# Reading a nanobody interface through its variants

The target is a WYL domain-containing protein from Phenylobacterium.

Target sequence: MDIERLSPLSRDLLRQALPDGRLVNVLYRGGSRVETGFERERRCFALGERGWLSFAGWEGAPADGEECLSKWELTRAAQVLLAEGLAQA

Starting nanobody, numbered sequentially along the chain: QVQLQESGGGSVQPGGSLTLSCAASGYTSSIRIMGWFRQAPGKENEGVAAIMIRGGSTTYADSVKGRFTISRDNAKDTVYLRMNSLKPEDTAIYYCASRDYDESSDLAGMYWGQGTQVTVSS

Modelled complex:
């Protein structure tokens, strides 16, 4: 894993997760797609392939009028690197 | 456009084992994540295990870590959840889910199966 190869947006997304190790994207609300949530989750896919995030599950269903959430967590390796402050430089 | 079919559920005694299967069909080339979650009566959905199709990385809920293993068939359209050392607290309906994304058409979806019941009781 290489912190220096992350875009500013990716580093900011990881920093938002740092306090509790979690990120949540709202994919559906009231049966409608939430496009900003899908865009944010797209970055989670990329970070997941690089070992920064792992998918932590879904909550809710798209068709039933409640929120459908995509949950992601920092990997242990990511938590260590971010806690050392190397990405914040 | 993606159909998911779970199988392998059933009743076992505490300490027992089961293996769940999830077969994906339809437009499977867009699948990015396959995983399992469960819902016990009166409780929220809990993510259990997931595998990222690209890279093959896996993750587990703390409650199942060390006891459950997710794996993927080399043909890449089927995932398995091997559940060992089952406890009464594992009793739930287990759902397979996929998160799909096709960059070329900007199609994105989330699909769930019908669920398979796992019951752990004496």
């Amino acid at each position: 894993m290489d912190i220096e190869r992350l875009s500013p947006l990716s580093r900011d997304l990881l920093r938002q997760a740092l306090p509790d190790g979690r990120l949540v994207n709202v994919l559906y609300r009231g049966g409608s797609r939430v496009e900003t949530g899908f865009e944010r989750e797209r970055r989670c896919f990329a970070l997941g392939e690089r070992g920064w995030l792992s998918f932590a599950g879904w909550e809710g269903a798209p068709a039933d009028g409640e929120e459908c959430l995509s949950k992601w967590e920092l990997t242990r390796a990511a938590q260590v690197l971010l806690a050392e402050g190397l990405a914040q430089a | 456009q993606v159909q998911l079919q779970e199988s392998g559920g059933g009743s076992v005694q505490p300490g027992g084992s089961l293996t769940l299967s999830c077969a994906a069909s339809g437009y499977t080339s867009s699948i990015r994540i396959m995983g399992w979650f469960r819902q016990a009566p009166g409780k929220e959905n809990e993510g259990v295990a997931a595998i990222m199709i690209r890279g093959g990385s896996t993750t587990y809920a703390d409650s199942v870590k060390g006891r459950f293993t997710i794996s993927r068939d080399n043909a890449k359209d089927t995932v398995y959840l091997r559940m060992n050392s089952l406890k009464p607290e594992d009793t739930a309906i287990y759902y397979c889910a996929s998160r799909d994304y096709d960059e070329s058409s900007d199609l994105a979806g989330m699909y769930w199966g019908q669920g398979t019941q796992v019951t752990v009781s004496s």

Every structure and binding outcome here is a computer prediction, not a laboratory measurement.

## 1. Isoleucine 33 to tryptophan

Is the isoleucine 33 to tryptophan variant predicted to bind worse than its parent, the starting sequence? Yes, it is worse. The binder's Ile33, in CDR1, nestles among the target's Phe45, Phe55 and Trp58. With tryptophan, no reliable complex emerges, perhaps because this aromatic cluster lacks room for another ring system.

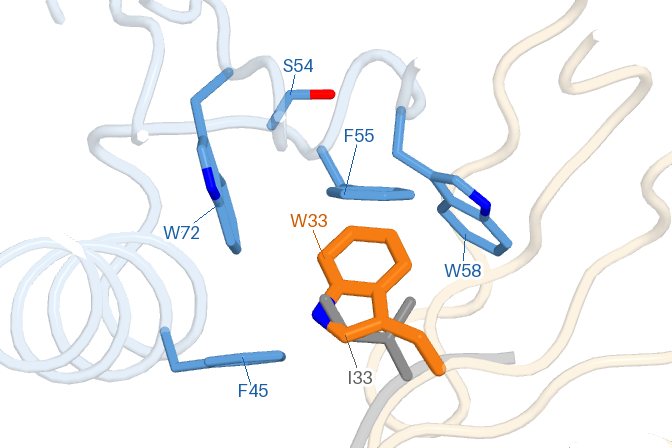
Isoleucine 33 (old, gray) to tryptophan (new, orange), with target residues in blue, including Phe45, Phe55 and Trp58. Here and below, any dashes link polar atoms that lie close in one sampled model; the description keeps to bonds found in a majority of the models.

## 2. Arginine 32 to lysine

Does the arginine 32 to lysine variant retain less predicted affinity than the parent sequence? No, it holds more. Both side chains at this CDR1 position are long and positive, and both rest against the target's helical Phe45, so the contacts do not explain the gain. Lys32 enters the parent sequence.

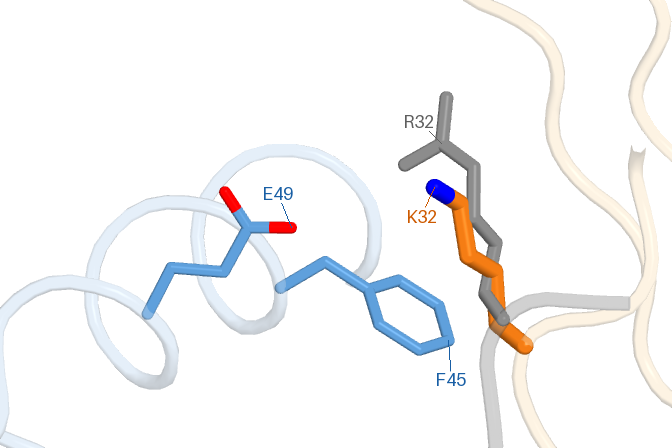
Arginine 32 to lysine, with the target's Phe45 and Glu49.

## 3. Glycine 35 to glutamine

Suppose we change glycine 35 to glutamine in CDR1: what happens to binding? It would probably weaken sharply. Glycine only grazes the target's Trp58, and the variant cannot be placed with confidence. Having no side chain may be what leaves space for that tryptophan.

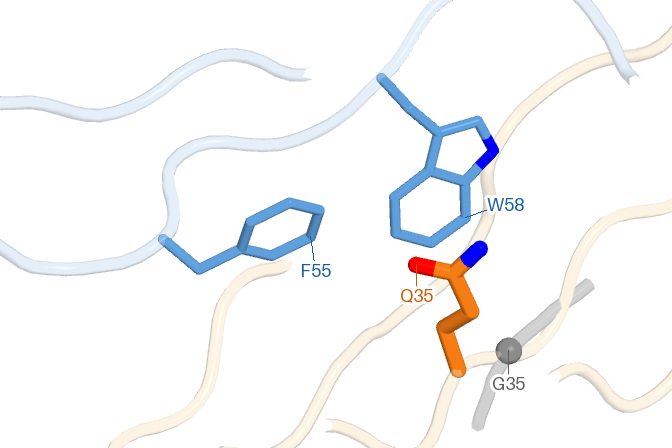
Glycine 35 to glutamine, with the target's Phe55 and Trp58.

## 4. Methionine 34 to tryptophan

What impact does changing methionine 34 to tryptophan have? Predicted binding strength decreases. Either CDR1 residue makes only marginal contact with the target's Trp58, and a new contact between the binder's Asn45 and the target's Gly60 does not compensate. Position 34 usually faces a nanobody's core, so the bulk may disturb the loop from within.

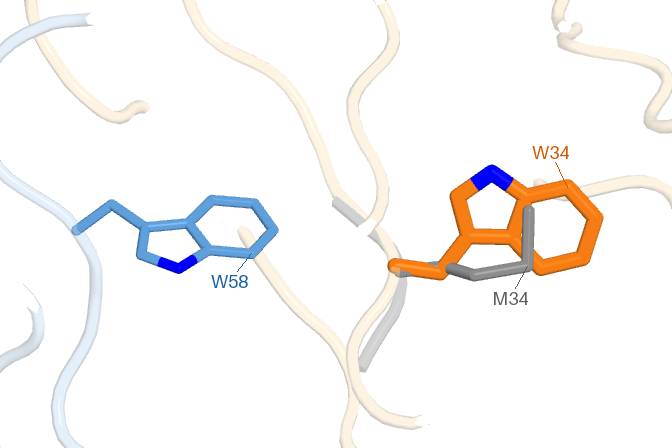
Methionine 34 to tryptophan, with the target's Trp58.

## 5. Isoleucine 33 to phenylalanine

Is the isoleucine 33 to phenylalanine variant a worse binder than the parent sequence? Yes, it is predicted to be far worse. Isoleucine's fit against the target's Phe45, Phe55 and Trp58 gives way to an uncertain complex. Phenylalanine is smaller than tryptophan yet also loses, suggesting that rigid rings suit this site poorly.

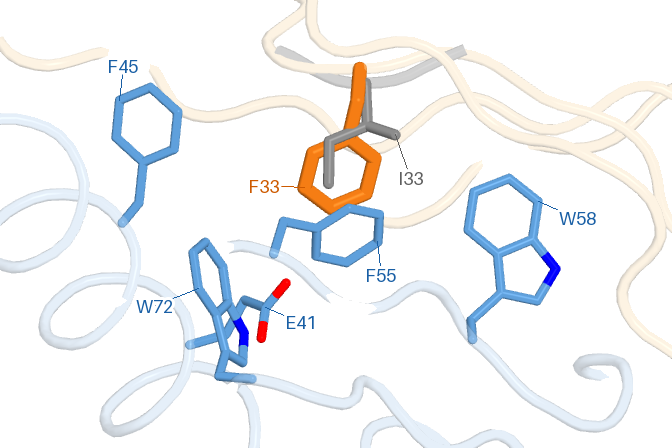
Isoleucine 33 to phenylalanine, with the target's Phe45, Phe55, Trp58 and Trp72.

## 6. Tyrosine 101 to proline

Does the tyrosine 101 to proline variant retain less affinity? Yes, much less is predicted. The binder's Tyr101, in CDR3, lies against the target's Arg42, a natural partner for an aromatic ring. Proline removes that ring and constrains the backbone, either of which could explain why no dependable binding arrangement is found.

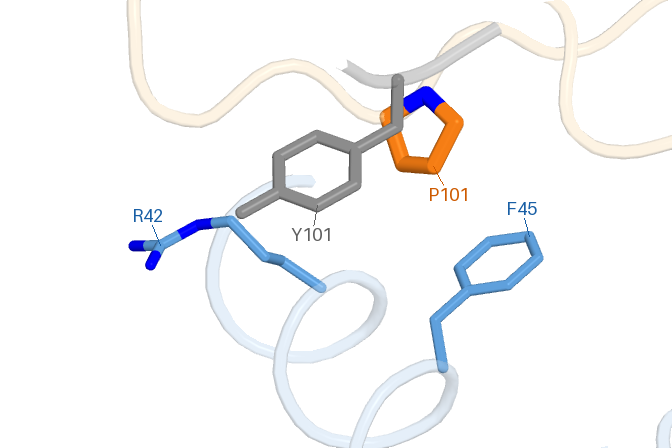
Tyrosine 101 to proline, with the target's Arg42 and Phe45.

## 7. Alanine 108 to isoleucine, glycine 109 to arginine

Suppose we change both alanine 108 to isoleucine and glycine 109 to arginine in CDR3: what follows? Binding would probably weaken greatly. The binder's Ala108 makes a backbone hydrogen bond to the target's Arg33 and touches its Phe38, while Gly109 brushes both. The variant has no trustworthy placement. Crowding or charge repulsion is plausible, but neither replacement can be singled out.

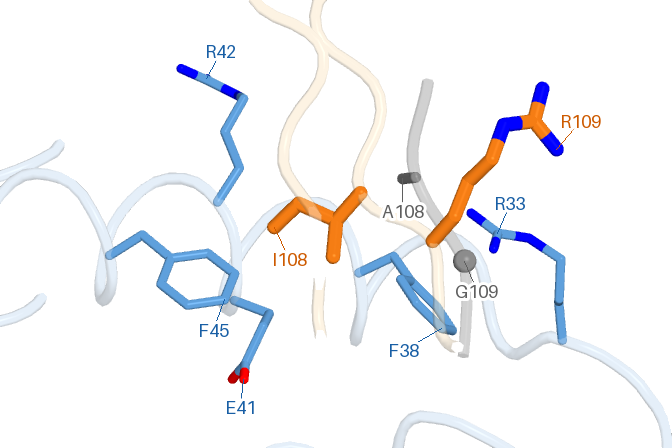
Alanine 108 to isoleucine and glycine 109 to arginine, with the target's Arg33, Phe38 and Arg42.

## 8. Glycine 109 to methionine

What is the impact of changing glycine 109 to methionine? Modelled binding strength decreases. Like glycine, methionine only skims the target's Arg33 and Phe38. Elsewhere, the binder's Lys32 gains a salt bridge to the target's Glu49, but binder residues Met52 and Arg99 lose the target's Phe45 and Phe38, respectively. The longer side chain may shift the interface while adding little itself.

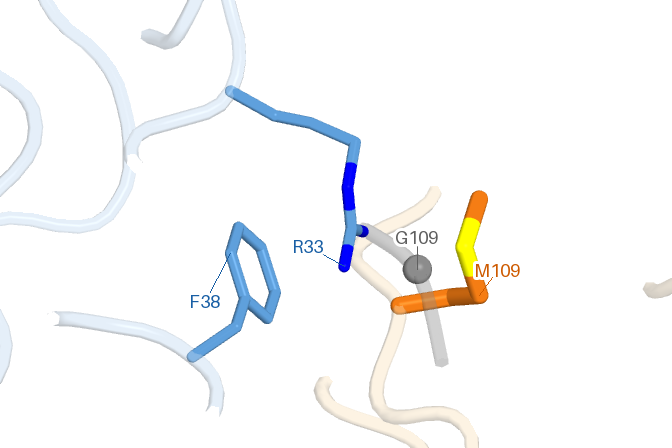
Glycine 109 to methionine, with the target's Arg33 and Phe38.

## 9. Alanine 108 to aspartate

Is the alanine 108 to aspartate variant predicted to bind worse than the parent sequence? No, it is far better. Aspartate keeps the backbone hydrogen bond to the target's Arg33 and the contact with Phe38, and adds a salt bridge to Arg42. A negative charge beside these arginines is the likely benefit, although the binder's Asn45 also gains a backbone hydrogen bond to the target's Glu66. Asp108 is carried forward.

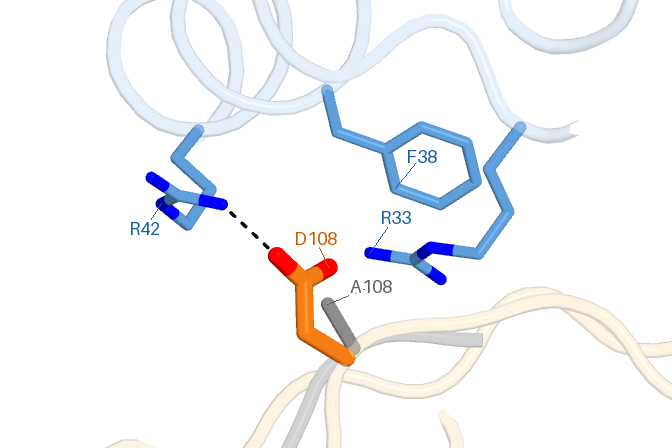
Alanine 108 to aspartate, with the target's Arg33, Phe38 and Arg42.

## 10. Alanine 97 to leucine, leucine 107 to serine

Does changing alanine 97 to leucine and leucine 107 to serine, both in CDR3, leave less affinity? No, the variant is predicted to hold more. Leu97 keeps alanine's contact with the target's Trp58 and reaches its Pro62, while neither residue at 107 steadily engages the target. Fuller hydrophobic packing may help, though the binder's Phe37 loses its contact with that tryptophan. The credit cannot be divided, and both replacements join the parent sequence.

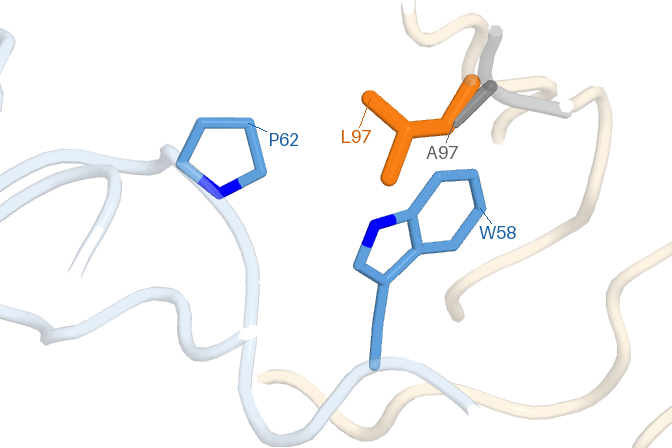
Alanine 97 to leucine, with the target's Trp58 and Pro62.

## 11. Arginine 99 to tyrosine, aspartate 108 to tryptophan

Suppose CDR3 takes both arginine 99 to tyrosine and aspartate 108 to tryptophan: how would binding respond? It would probably be much weaker. The binder's Arg99 lies along the target's Phe38 and Phe45 and pairs with its Glu41; tyrosine holds only the glutamate, with a hydrogen bond. Trp108 spreads over the target's Phe38, Arg42 and Phe45 but forfeits the salt bridge to Arg42. Added packing apparently cannot replace the lost charge pairs, though their separate costs are unknown.

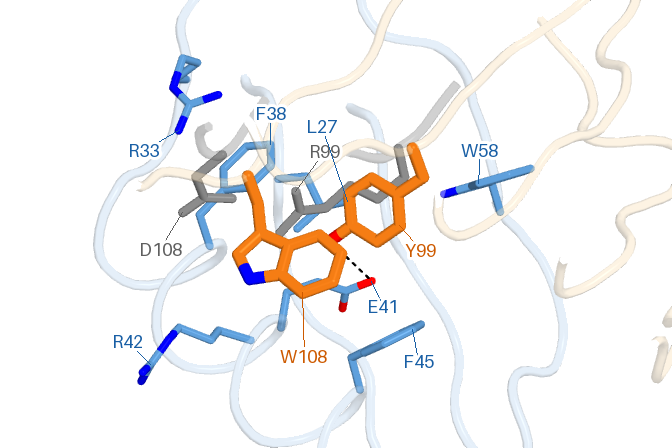
Arginine 99 to tyrosine and aspartate 108 to tryptophan, with the target's Phe38, Glu41, Arg42 and Phe45.

## 12. Lysine 32 to arginine

What impact does changing lysine 32 to arginine have? Predicted binding strength is essentially unaffected. Both residues lean on the target's Phe45. Lysine's earlier advantage does not recur in this background, and the parent sequence keeps Lys32.

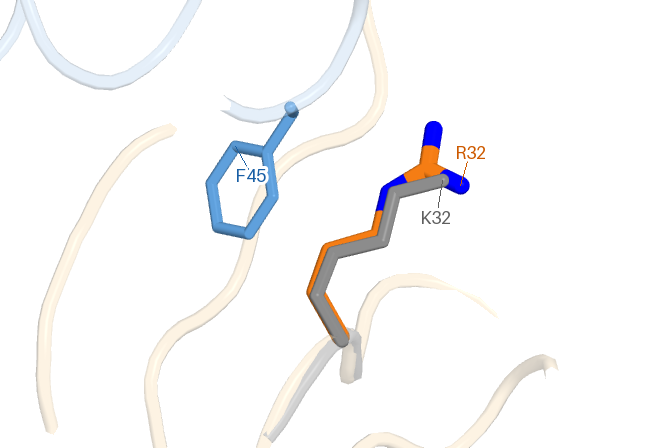
Lysine 32 to arginine, with the target's Phe45.

## 13. Lysine 32 to threonine

Is the lysine 32 to threonine variant worse at binding? No, it is predicted to be about equivalent. Short, neutral threonine still meets the target's Phe45, so neither length nor charge seems essential here. The parent sequence stands.

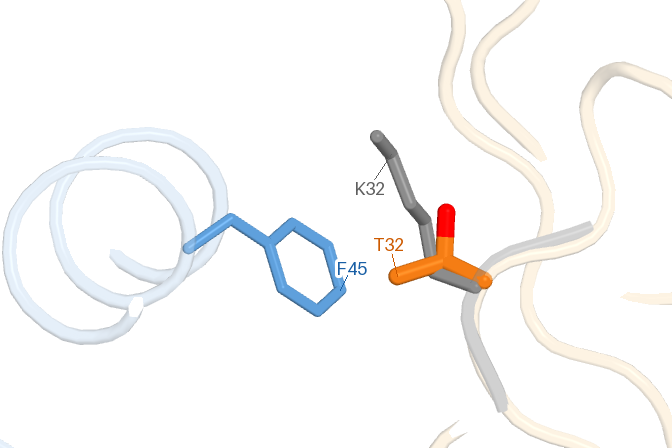
Lysine 32 to threonine, with the target's Phe45.

## 14. Alanine 50 to valine, arginine 99 to lysine

Does the variant with alanine 50 to valine and arginine 99 to lysine retain less affinity? Yes, far less is expected. In the parent sequence, Ala50 in CDR2 touches the target's Trp58, and Arg99 engages its Phe38, Glu41 and Phe45. The variant settles into no convincing complex. Valine may crowd the tryptophan, or lysine may miss arginine's reach and flat tip; this pairing cannot tell us which.

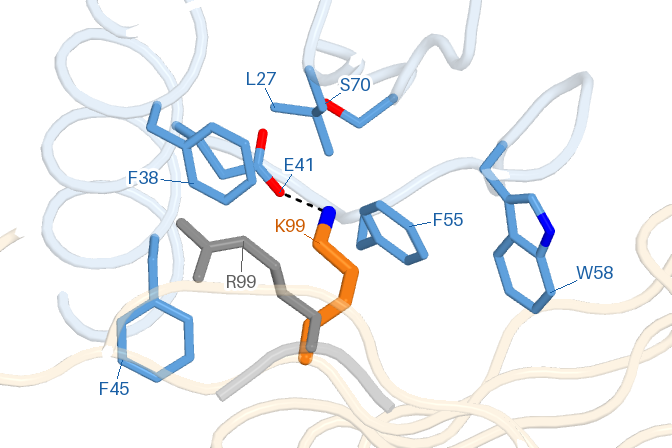
Arginine 99 to lysine, with the target's Phe38, Glu41 and Phe45.

## 15. Aspartate 108 to alanine

Suppose we change aspartate 108 to alanine: what becomes of binding? It would likely fall steeply. Alanine cannot form the salt bridge to the target's Arg42, and the modelled complex becomes unreliable. This reversal mirrors the earlier gain and supports a role for the negative charge.

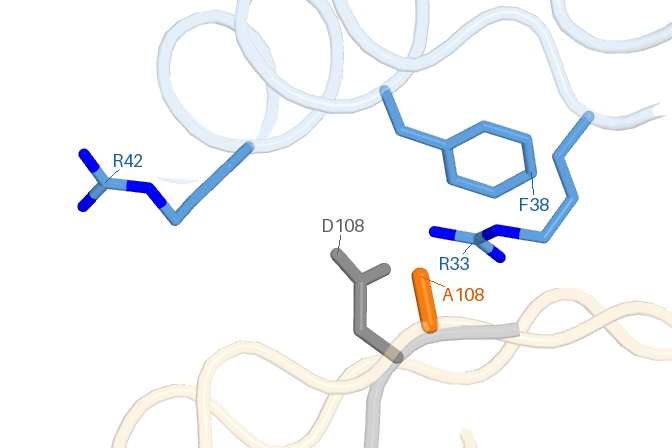
Aspartate 108 to alanine, with the target's Arg33, Phe38 and Arg42.

## 16. Isoleucine 33 to threonine, glycine 109 to alanine

What is the impact of isoleucine 33 to threonine together with glycine 109 to alanine? Predicted binding strength hardly changes. Threonine keeps the target's Phe55 and Trp58 but loses Phe45, while alanine, like glycine, grazes the target's Arg33 and Phe38. The binder's Asp108 gains a salt bridge to that arginine. Small residues seem tolerated, though opposing effects could cancel. Neither replacement is kept.

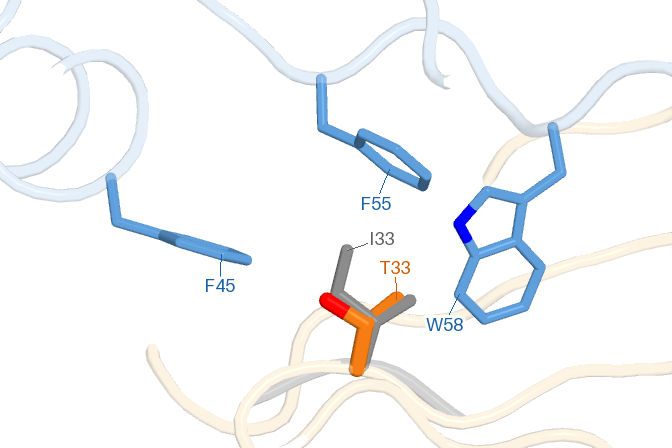
Isoleucine 33 to threonine, with the target's Phe45, Phe55 and Trp58.

## What this target asks of a binder

The best design comes from variant 10 and carries Lys32, Leu97, Ser107 and Asp108. It is predicted to bind far better than the starting nanobody, with a confidently modelled interface.

Final sequence: QVQLQESGGGSVQPGGSLTLSCAASGYTSSIKIMGWFRQAPGKENEGVAAIMIRGGSTTYADSVKGRFTISRDNAKDTVYLRMNSLKPEDTAIYYCLSRDYDESSDSDGMYWGQGTQVTVSS

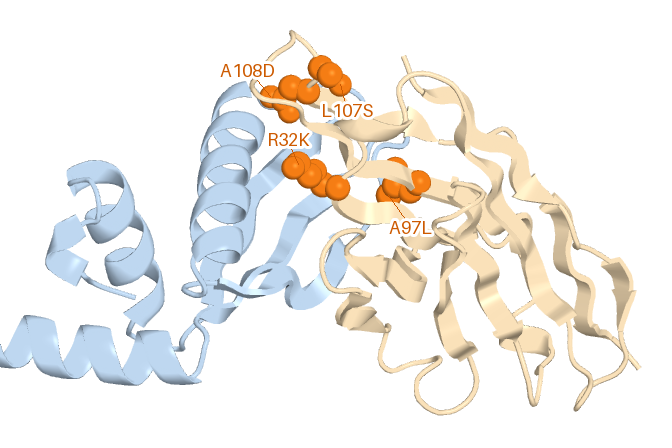
The final complex, with the target pale blue, the binder pale orange and side chains that differ from the start as orange spheres.

The predictions favor complementary charges along the target's helix. The clearest case is aspartate at binder position 108, facing the target's Arg42. The binder's Tyr101 lies against that same arginine, and Arg99 pairs with the target's Glu41. Both appear worth keeping, although Arg99 was only replaced alongside other residues.

Around the target's Phe45, Phe55 and Trp58, the predictions favor compact, nonaromatic side chains such as the binder's Ile33 and Ala50. The binder's Met110 also contacts that tryptophan, as does Leu97, which was favored together with Ser107. Binder position 32 accepts varied chemistry.

The predictions argue against aromatic rings at binder positions 33 and 34, glutamine in place of Gly35, proline at 101, long side chains at 109 and any loss of the negative charge at 108.